# A two-helix minibinder against a Heteroderinae BTB domain-containing protein

The starting design is a 63-residue minibinder whose two helices lie against a mostly helical surface of a BTB domain-containing protein from Heteroderinae. All structures and binding effects described here are model predictions, and experiments might show something different.

Target sequence, which may be one domain of the protein: MSKSASSLERMKHLLDTGIGADVHFLVGGGDEKELLPAHKVILMAASDVFAAMFPFDEENAKSAAAGTAKEVKPVEVPDVEAGAFKVMLSFIYADDLSGLNGDNAVVVLYAAKIYEVAGLIKACVDFPIWKLNNVFFALDRARFLEEEVLLLIN

Starting binder sequence: MSKYEILEELRKQIARAEEIKDELIEAFENEDSPDAEERIEELEKQASEVFRAIKLLIVEAFS

Folding the sequences together gives this model.
Amino acid sequence: MSKSASSLERMKHLLDTGIGADVHFLVGGGDEKELLPAHKVILMAASDVFAAMFPFDEENAKSAAAGTAKEVKPVEVPDVEAGAFKVMLSFIYADDLSGLNGDNAVVVLYAAKIYEVAGLIKACVDFPIWKLNNVFFALDRARFLEEEVLLLIN
Amino acid sequence: MSKYEILEELRKQIARAEEIKDELIEAFENEDSPDAEERIEELEKQASEVFRAIKLLIVEAFS
């Protein structure tokens, strides 16, 4: 909220408000889909995958300058949970791991691996899953990812 | 490792996590026993180790 906050808090505010967003992600499947605004330059700085996805496009720059920009279609990410994608964005923008927990570390890891966010990969691998409640949710998510691995083989 | 070998190992680790989950449920149902706290602590440590193995297999599978 406050512009007097730290630079990390200002970056998190930018993420939370979506001010100046130039990309949207439609994340998750079925009834759990969420549309998430983001900022290409910030994503590109944090991830070689995003950098390859969003190269500078002279046509977009000319179109925006001329005021003729078309409505931008969202990037679809149906195989990543919206909650996991949000944790990844919070890490990218502000080094914020507060959303990471034993329930979601496996699927946050999946998101981090897809987008090659190395610091988040390490944080997820090192995150303990040790309480019974966490085991229930983590196991369910591990079974989901087992199916994703099977799809890679086929 | 081939992706097939990764899948086979992933299945083994998931099966082990299922066993640990069942043992944790049982341990909490018998938490009055003298050894309950030590057993729960050991099972939680084993769960953490199994899930670390699962996470590393996921990293390798999607490399």

The binder's first helix runs from K3 and L7, beside target I153, past I14 and E18, near target R143, to I25 and F28 at target L132. The second helix comes back alongside it. Here binder F51 rests on hydrophobic side chains, K55 hydrogen-bonds to the target backbone, and F62 lies between target Y110 and L152.

Each variant makes one change in the binder and is compared with the current lead, which at first is the starting design.

## L7->Q

L7->Q, in the first helix, has a strongly negative predicted effect. The leucine lies against target V149, L150 and I153. Glutamine keeps these neighbours and adds a hydrogen bond to target E146, while binder R11 loses its packing against that glutamate. The new bond probably cannot repay the cost of placing a polar amide in a hydrophobic patch.

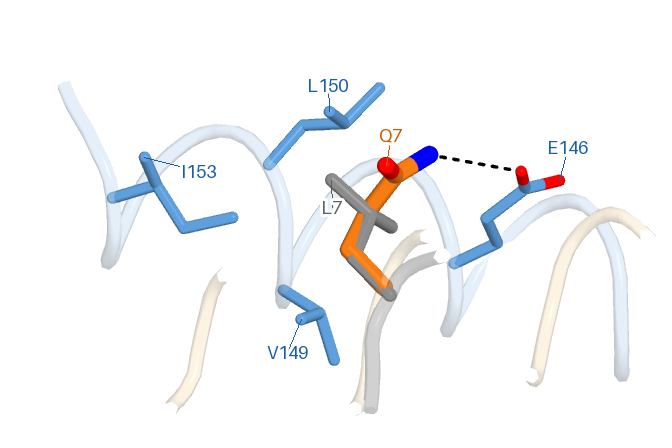
L7->Q beside target E146, V149, L150 and I153, with the old side chain in gray, the new one in orange and target residues in blue. The close-ups each come from a single predicted structure, whose polar contacts are dashed; the discussion ignores those that don't recur across predictions.

## F51->Y

With F51->Y in the second helix, the modelled interaction gets much weaker. Both rings contact target I129, V135, A138 and L139, and tyrosine adds hydrogen bonds to the backbone of V135 and L139. A buried hydroxyl needs room and must shed its water, which may cost more here than those bonds return.

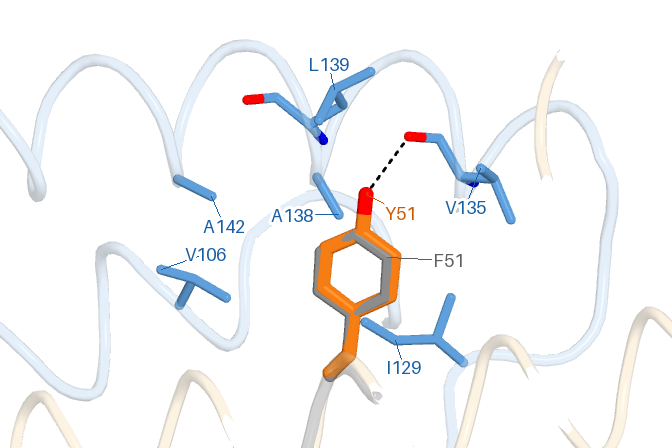
F51->Y among target I129, V135, A138 and L139.

## A61->F

A61->F underperforms badly in silico. Near the end of the second helix, alanine touches only target V149, whereas phenylalanine also reaches L152 and I153. Binder Y4 gains contact with I153, but binder K3, I25 and I58 lose target L152, L132 and L145, respectively. Such scattered losses suggest that the ring shifts the whole binder.

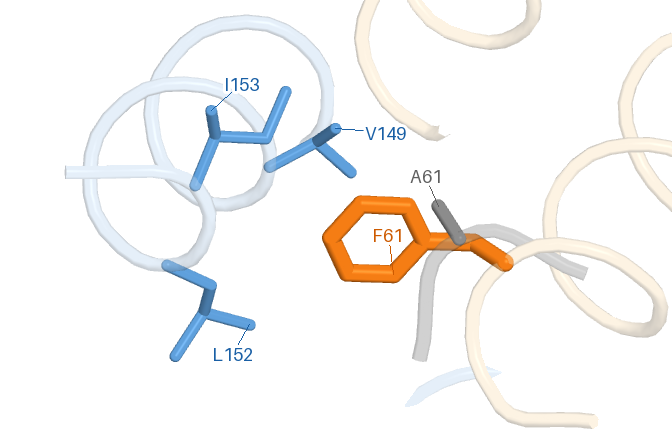
E1

## E18->I

The predicted effect of E18->I is sharply negative. Midway along the first helix, glutamate touches target L139 and forms a salt bridge with target R143. Isoleucine keeps only the hydrophobic contact, so the lost charge pair is the likely cause.

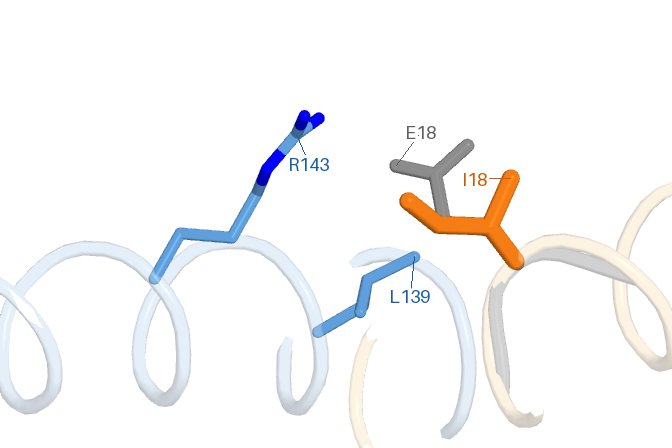
E18->I near target L139 and R143.

## F62->L

F62->L makes the modelled interaction far weaker. The phenylalanine, at the end of the second helix, spans target Y110, E148, V149 and L152. Leucine keeps Y110 and picks up K113 but gives up the other three, and binder K3, L7 and I58 also lose contacts. It appears too small to bridge this site.

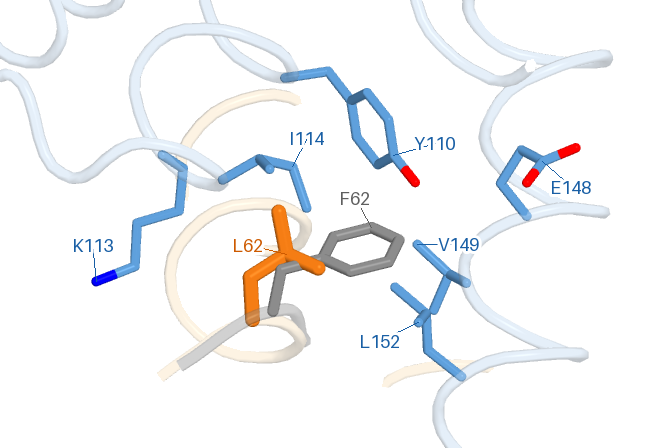
F62->L with target Y110, K113, E148, V149 and L152.

## F62->K

F62->K also underperforms by a wide margin in silico. The variant cannot be placed on the target with confidence, so there are no new contacts to interpret. Together with the leucine result, this suggests a need for a broad hydrophobic ring at position 62.

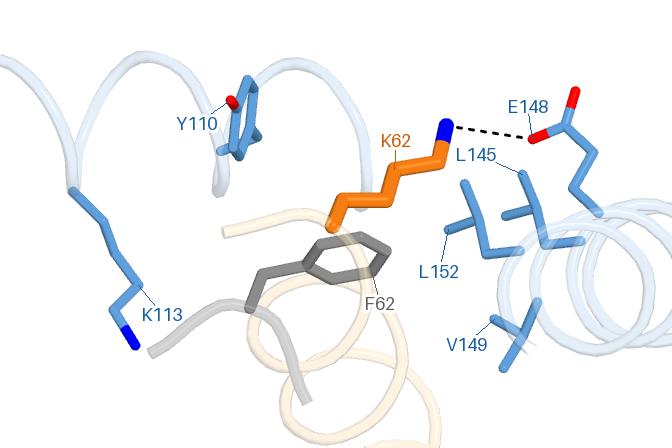
F62->K with target Y110, E148, V149 and L152.

## S63->L

At the binder's last residue, S63->L has a large negative predicted effect. Serine and leucine alike only graze target K113, and the contacts do not explain the result.

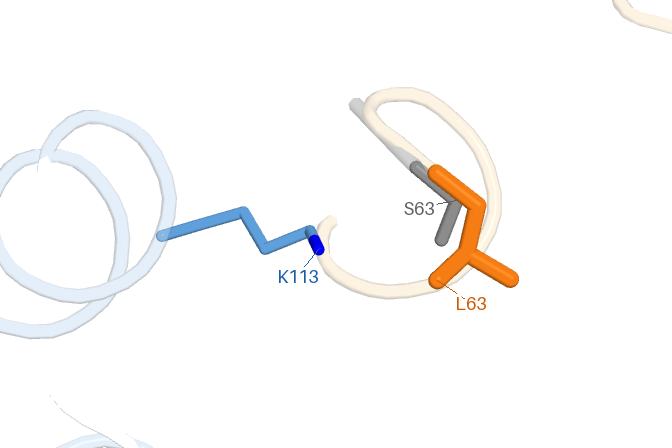
S63->L beside target K113.

## K21->E

K21->E leaves the modelled interaction essentially unchanged and is not kept. This first-helix lysine lies against target V135 and F136, close to the like charge of target R143. Glutamate removes that pairing and adds contact with L139. Binder Y4 and A17 also gain contacts, while I25 loses target F136. Since either charge is tolerated, the side chain's nonpolar stem may matter more than its tip.

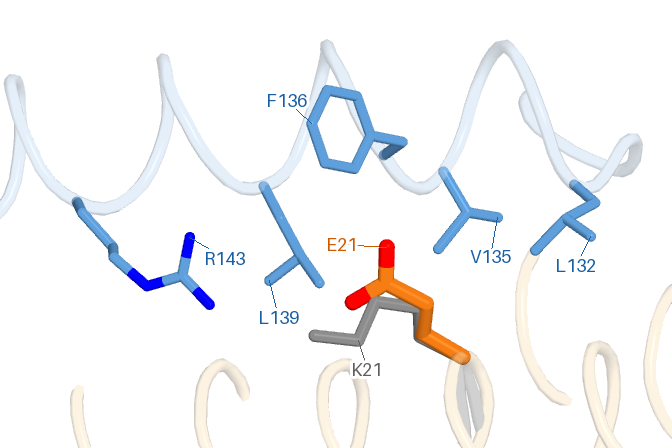
K21->E near target V135, F136, L139 and R143.

## Y4->R

Y4->R outperforms the starting design in silico and becomes the current lead. Both side chains only brush target I153 from the start of the first helix, so the contacts leave the gain unexplained. Arginine may simply suit a water-exposed edge better.

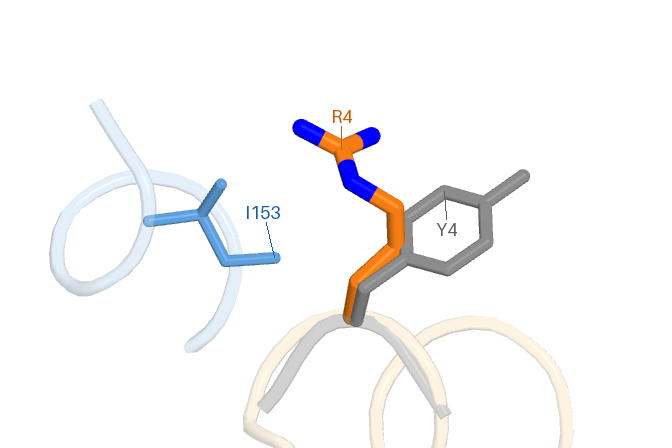
Y4->R beside target I153.

## A47->G

The modelled interaction gets much weaker with A47->G. This second-helix alanine lightly touches target I129, W130 and V135, and glycine retains only a trace of W130. Among other shifts, binder F51 loses target V135 and binder S48 loses its backbone hydrogen bond to target I129. Removing the methyl group may loosen local packing, and glycine also tends to destabilize helices.

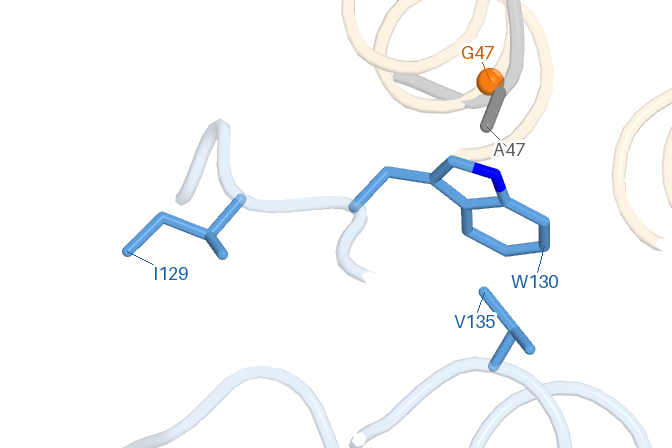
A47->G near target I129, W130 and V135.

## A17->S

A17->S, in the first helix, has a strongly negative predicted effect. Both residues make only slight contact with target V135 and L139. The losses appear on the second helix, where F51 leaves target V135 and S48 and K55 lose hydrogen bonds to the backbone of target I129 and V125, respectively. A hydroxyl in this nonpolar spot may disturb how the two helices sit.

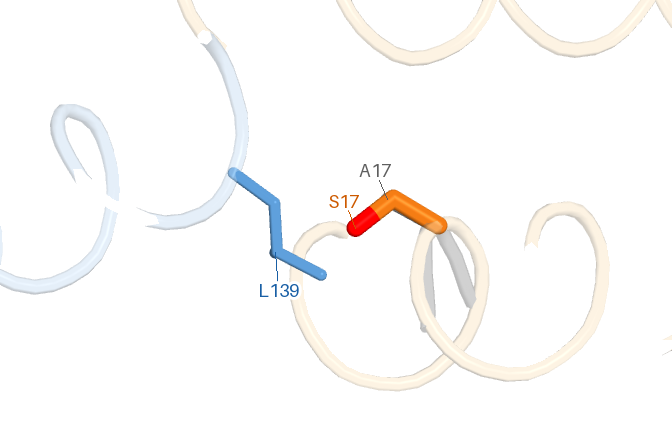
A17->S beside target L139.

## A47->Y

A47->Y heavily underperforms the current lead in silico. In place of alanine's light contacts, tyrosine presses against target L132 and V135 and hydrogen-bonds to the V135 backbone. Binder F51 moves off V135 toward target V106 and A142, and the S48 backbone bond disappears. The ring seems too large to fit without displacing F51.

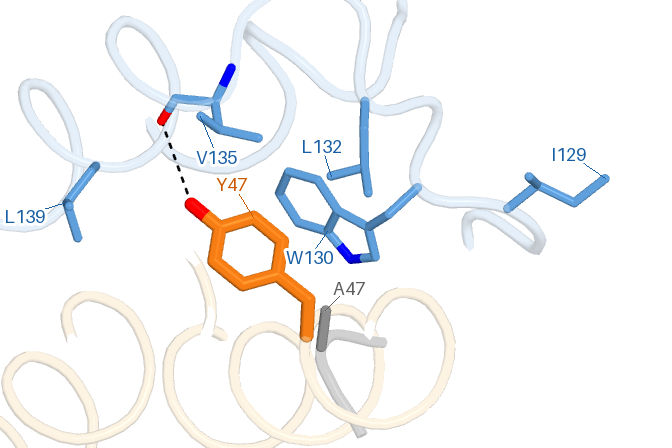
A47->Y among target I129, W130, L132 and V135.

## L56->K

With L56->K, the modelled interaction gets weaker. Either side chain reaches target V125 from the second helix, so no contact is lost. Leucine's branched, nonpolar end is plausibly a better cover for valine than a flexible, charged lysine.

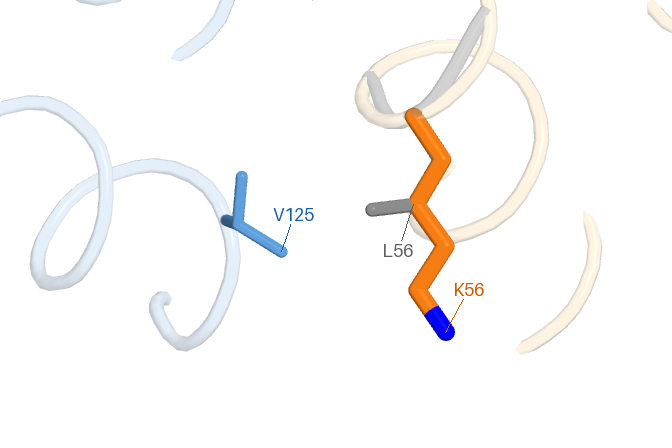
L56->K beside target V125.

## I25->V

The predicted effect of I25->V is positive, and it joins R4 in the current lead. Late in the first helix, valine keeps isoleucine's contacts with target L132 and F136. Far away, binder V59 gains contact with target K113. The shorter side chain may let the binder settle more comfortably, though the local contacts show no clear cause.

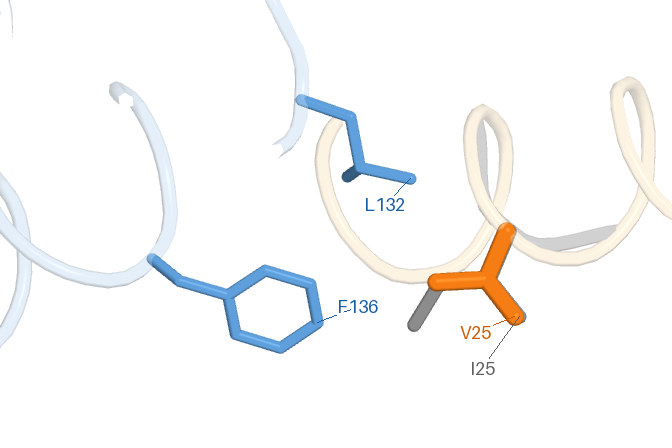
I25->V against target L132 and F136.

## A47->V

A47->V makes the modelled interaction stronger and is carried forward with R4 and V25. Valine turns alanine's glancing contacts with target W130 and V135 into firm packing. It seems to fill space that glycine leaves empty without tyrosine's crowding. The S48 backbone bond to target I129 is lost with all three substitutions, so that loss alone cannot account for their different outcomes.

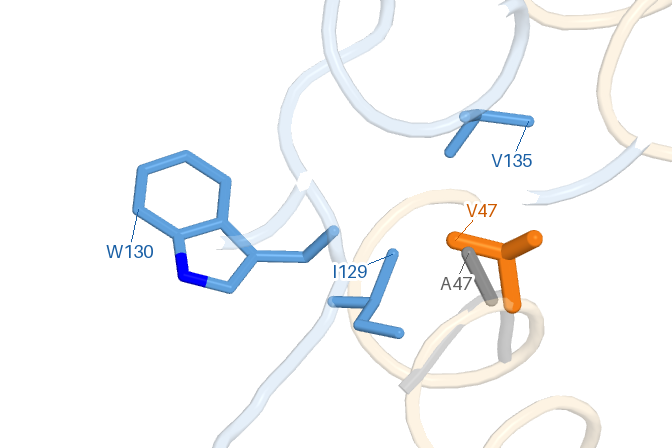
A47->V near target I129, W130 and V135.

## V59->Q

V59->Q underperforms the current lead in silico. Valine, late in the second helix, rests on target L109, while glutamine leaves it for K113 and I121. Trading a compact hydrophobic contact for a longer polar side chain, with no new hydrogen bond, probably explains the decline.

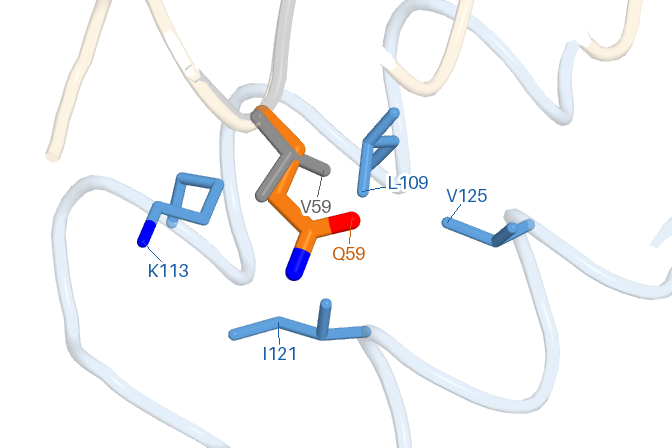
V59->Q with target L109, K113 and I121.

## K55->R

Although it preserves the charge, K55->R has a large negative predicted effect. Lysine lies along target L109 and V125 and hydrogen-bonds to the backbone of C124, V125 and F127. Arginine keeps all of this and also reaches A105, V106 and W130. However, binder V25 loses target F136 and binder V47 loses target W130, suggesting that the bulkier tip pushes other parts of the interface apart.

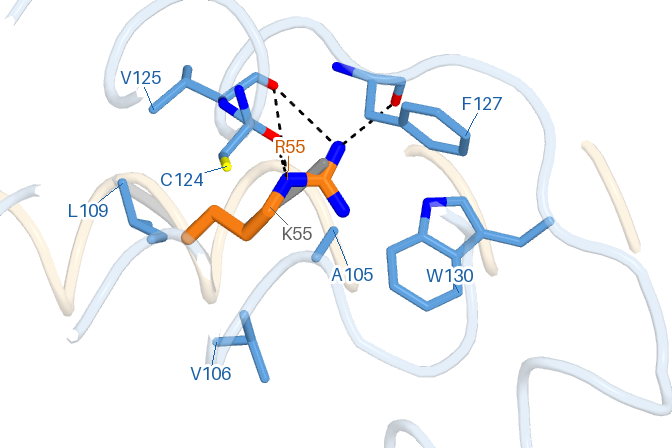
K55->R among target V106, L109, C124, V125, F127 and W130.

## I14->A

The modelled interaction gets far weaker with I14->A. Isoleucine sits against target A142, R143 and E146 in the middle of the first helix. The alanine variant yields no reliable bound arrangement, which is consistent with the loss of a central hydrophobic support.

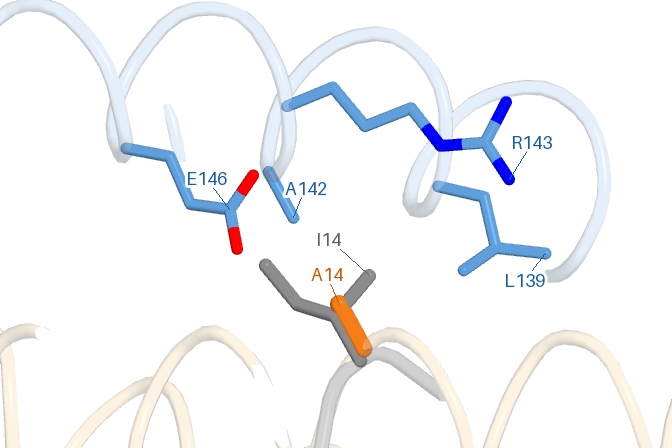
I14->A near target A142, R143 and E146.

## E44->D

E44->D makes no appreciable difference in silico and is not kept. Both acidic side chains contact target W130 from early in the second helix, so this edge position appears to tolerate the shorter one.

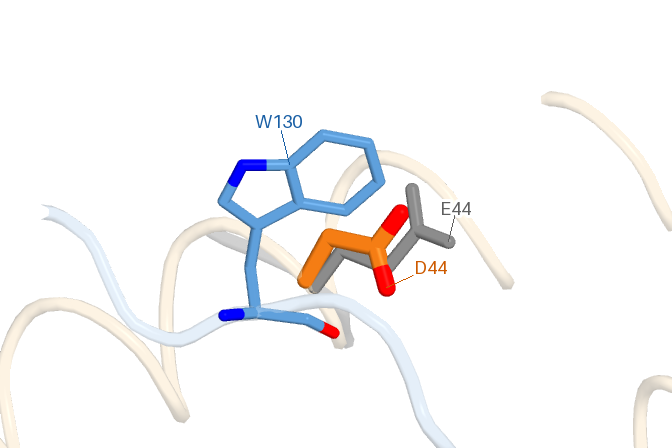
E44->D beside target W130.

## The final design

The best design overall carries Y4->R + I25->V + A47->V. It far outperforms the starting design in silico, and its interface is predicted with confidence.

Final binder sequence: MSKREILEELRKQIARAEEIKDELVEAFENEDSPDAEERIEELEKQVSEVFRAIKLLIVEAFS

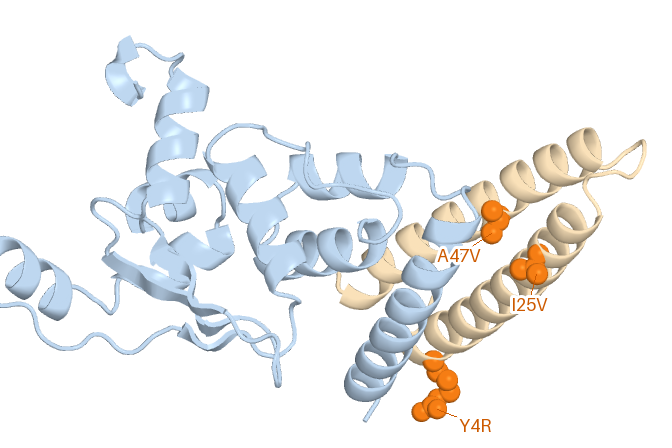
The final complex, with the target in pale blue, the binder in pale orange and side chains that differ from the start as orange spheres.

## What this target wants from a binder

The predictions favor a closely fitted hydrophobic face. On the binder's first helix, that means leucine at position 7 against target V149, L150 and I153, and isoleucine at 14 against target A142, R143 and E146. On the second, it means phenylalanine at 51 among target I129, V135, A138 and L139, and again at 62 between target Y110 and L152. Binder L56 and V59 add nonpolar cover for target V125 and L109.

The favored polar anchors are binder E18, paired with target R143, and binder K55, whose compact tip meets the target backbone at C124, V125 and F127. Salt bridges from binder R11 to target E146 and from binder R52 to target D126 persist, although neither binder position was varied.

Around these anchors, the predictions prefer small side chains: alanine at 17 and 61, and valine at 25 and 47. At the edges, they favor arginine over tyrosine at 4 and serine over leucine at 63, and accept either charge at 21 and either acid at 44.

They disfavor polar groups in the hydrophobic patches, even when these add hydrogen bonds, as well as shrinking positions 14 or 62, glycine or tyrosine at 47, and extra bulk at 55 or 61. Added contacts seem to help only when the rest of the binder stays well seated.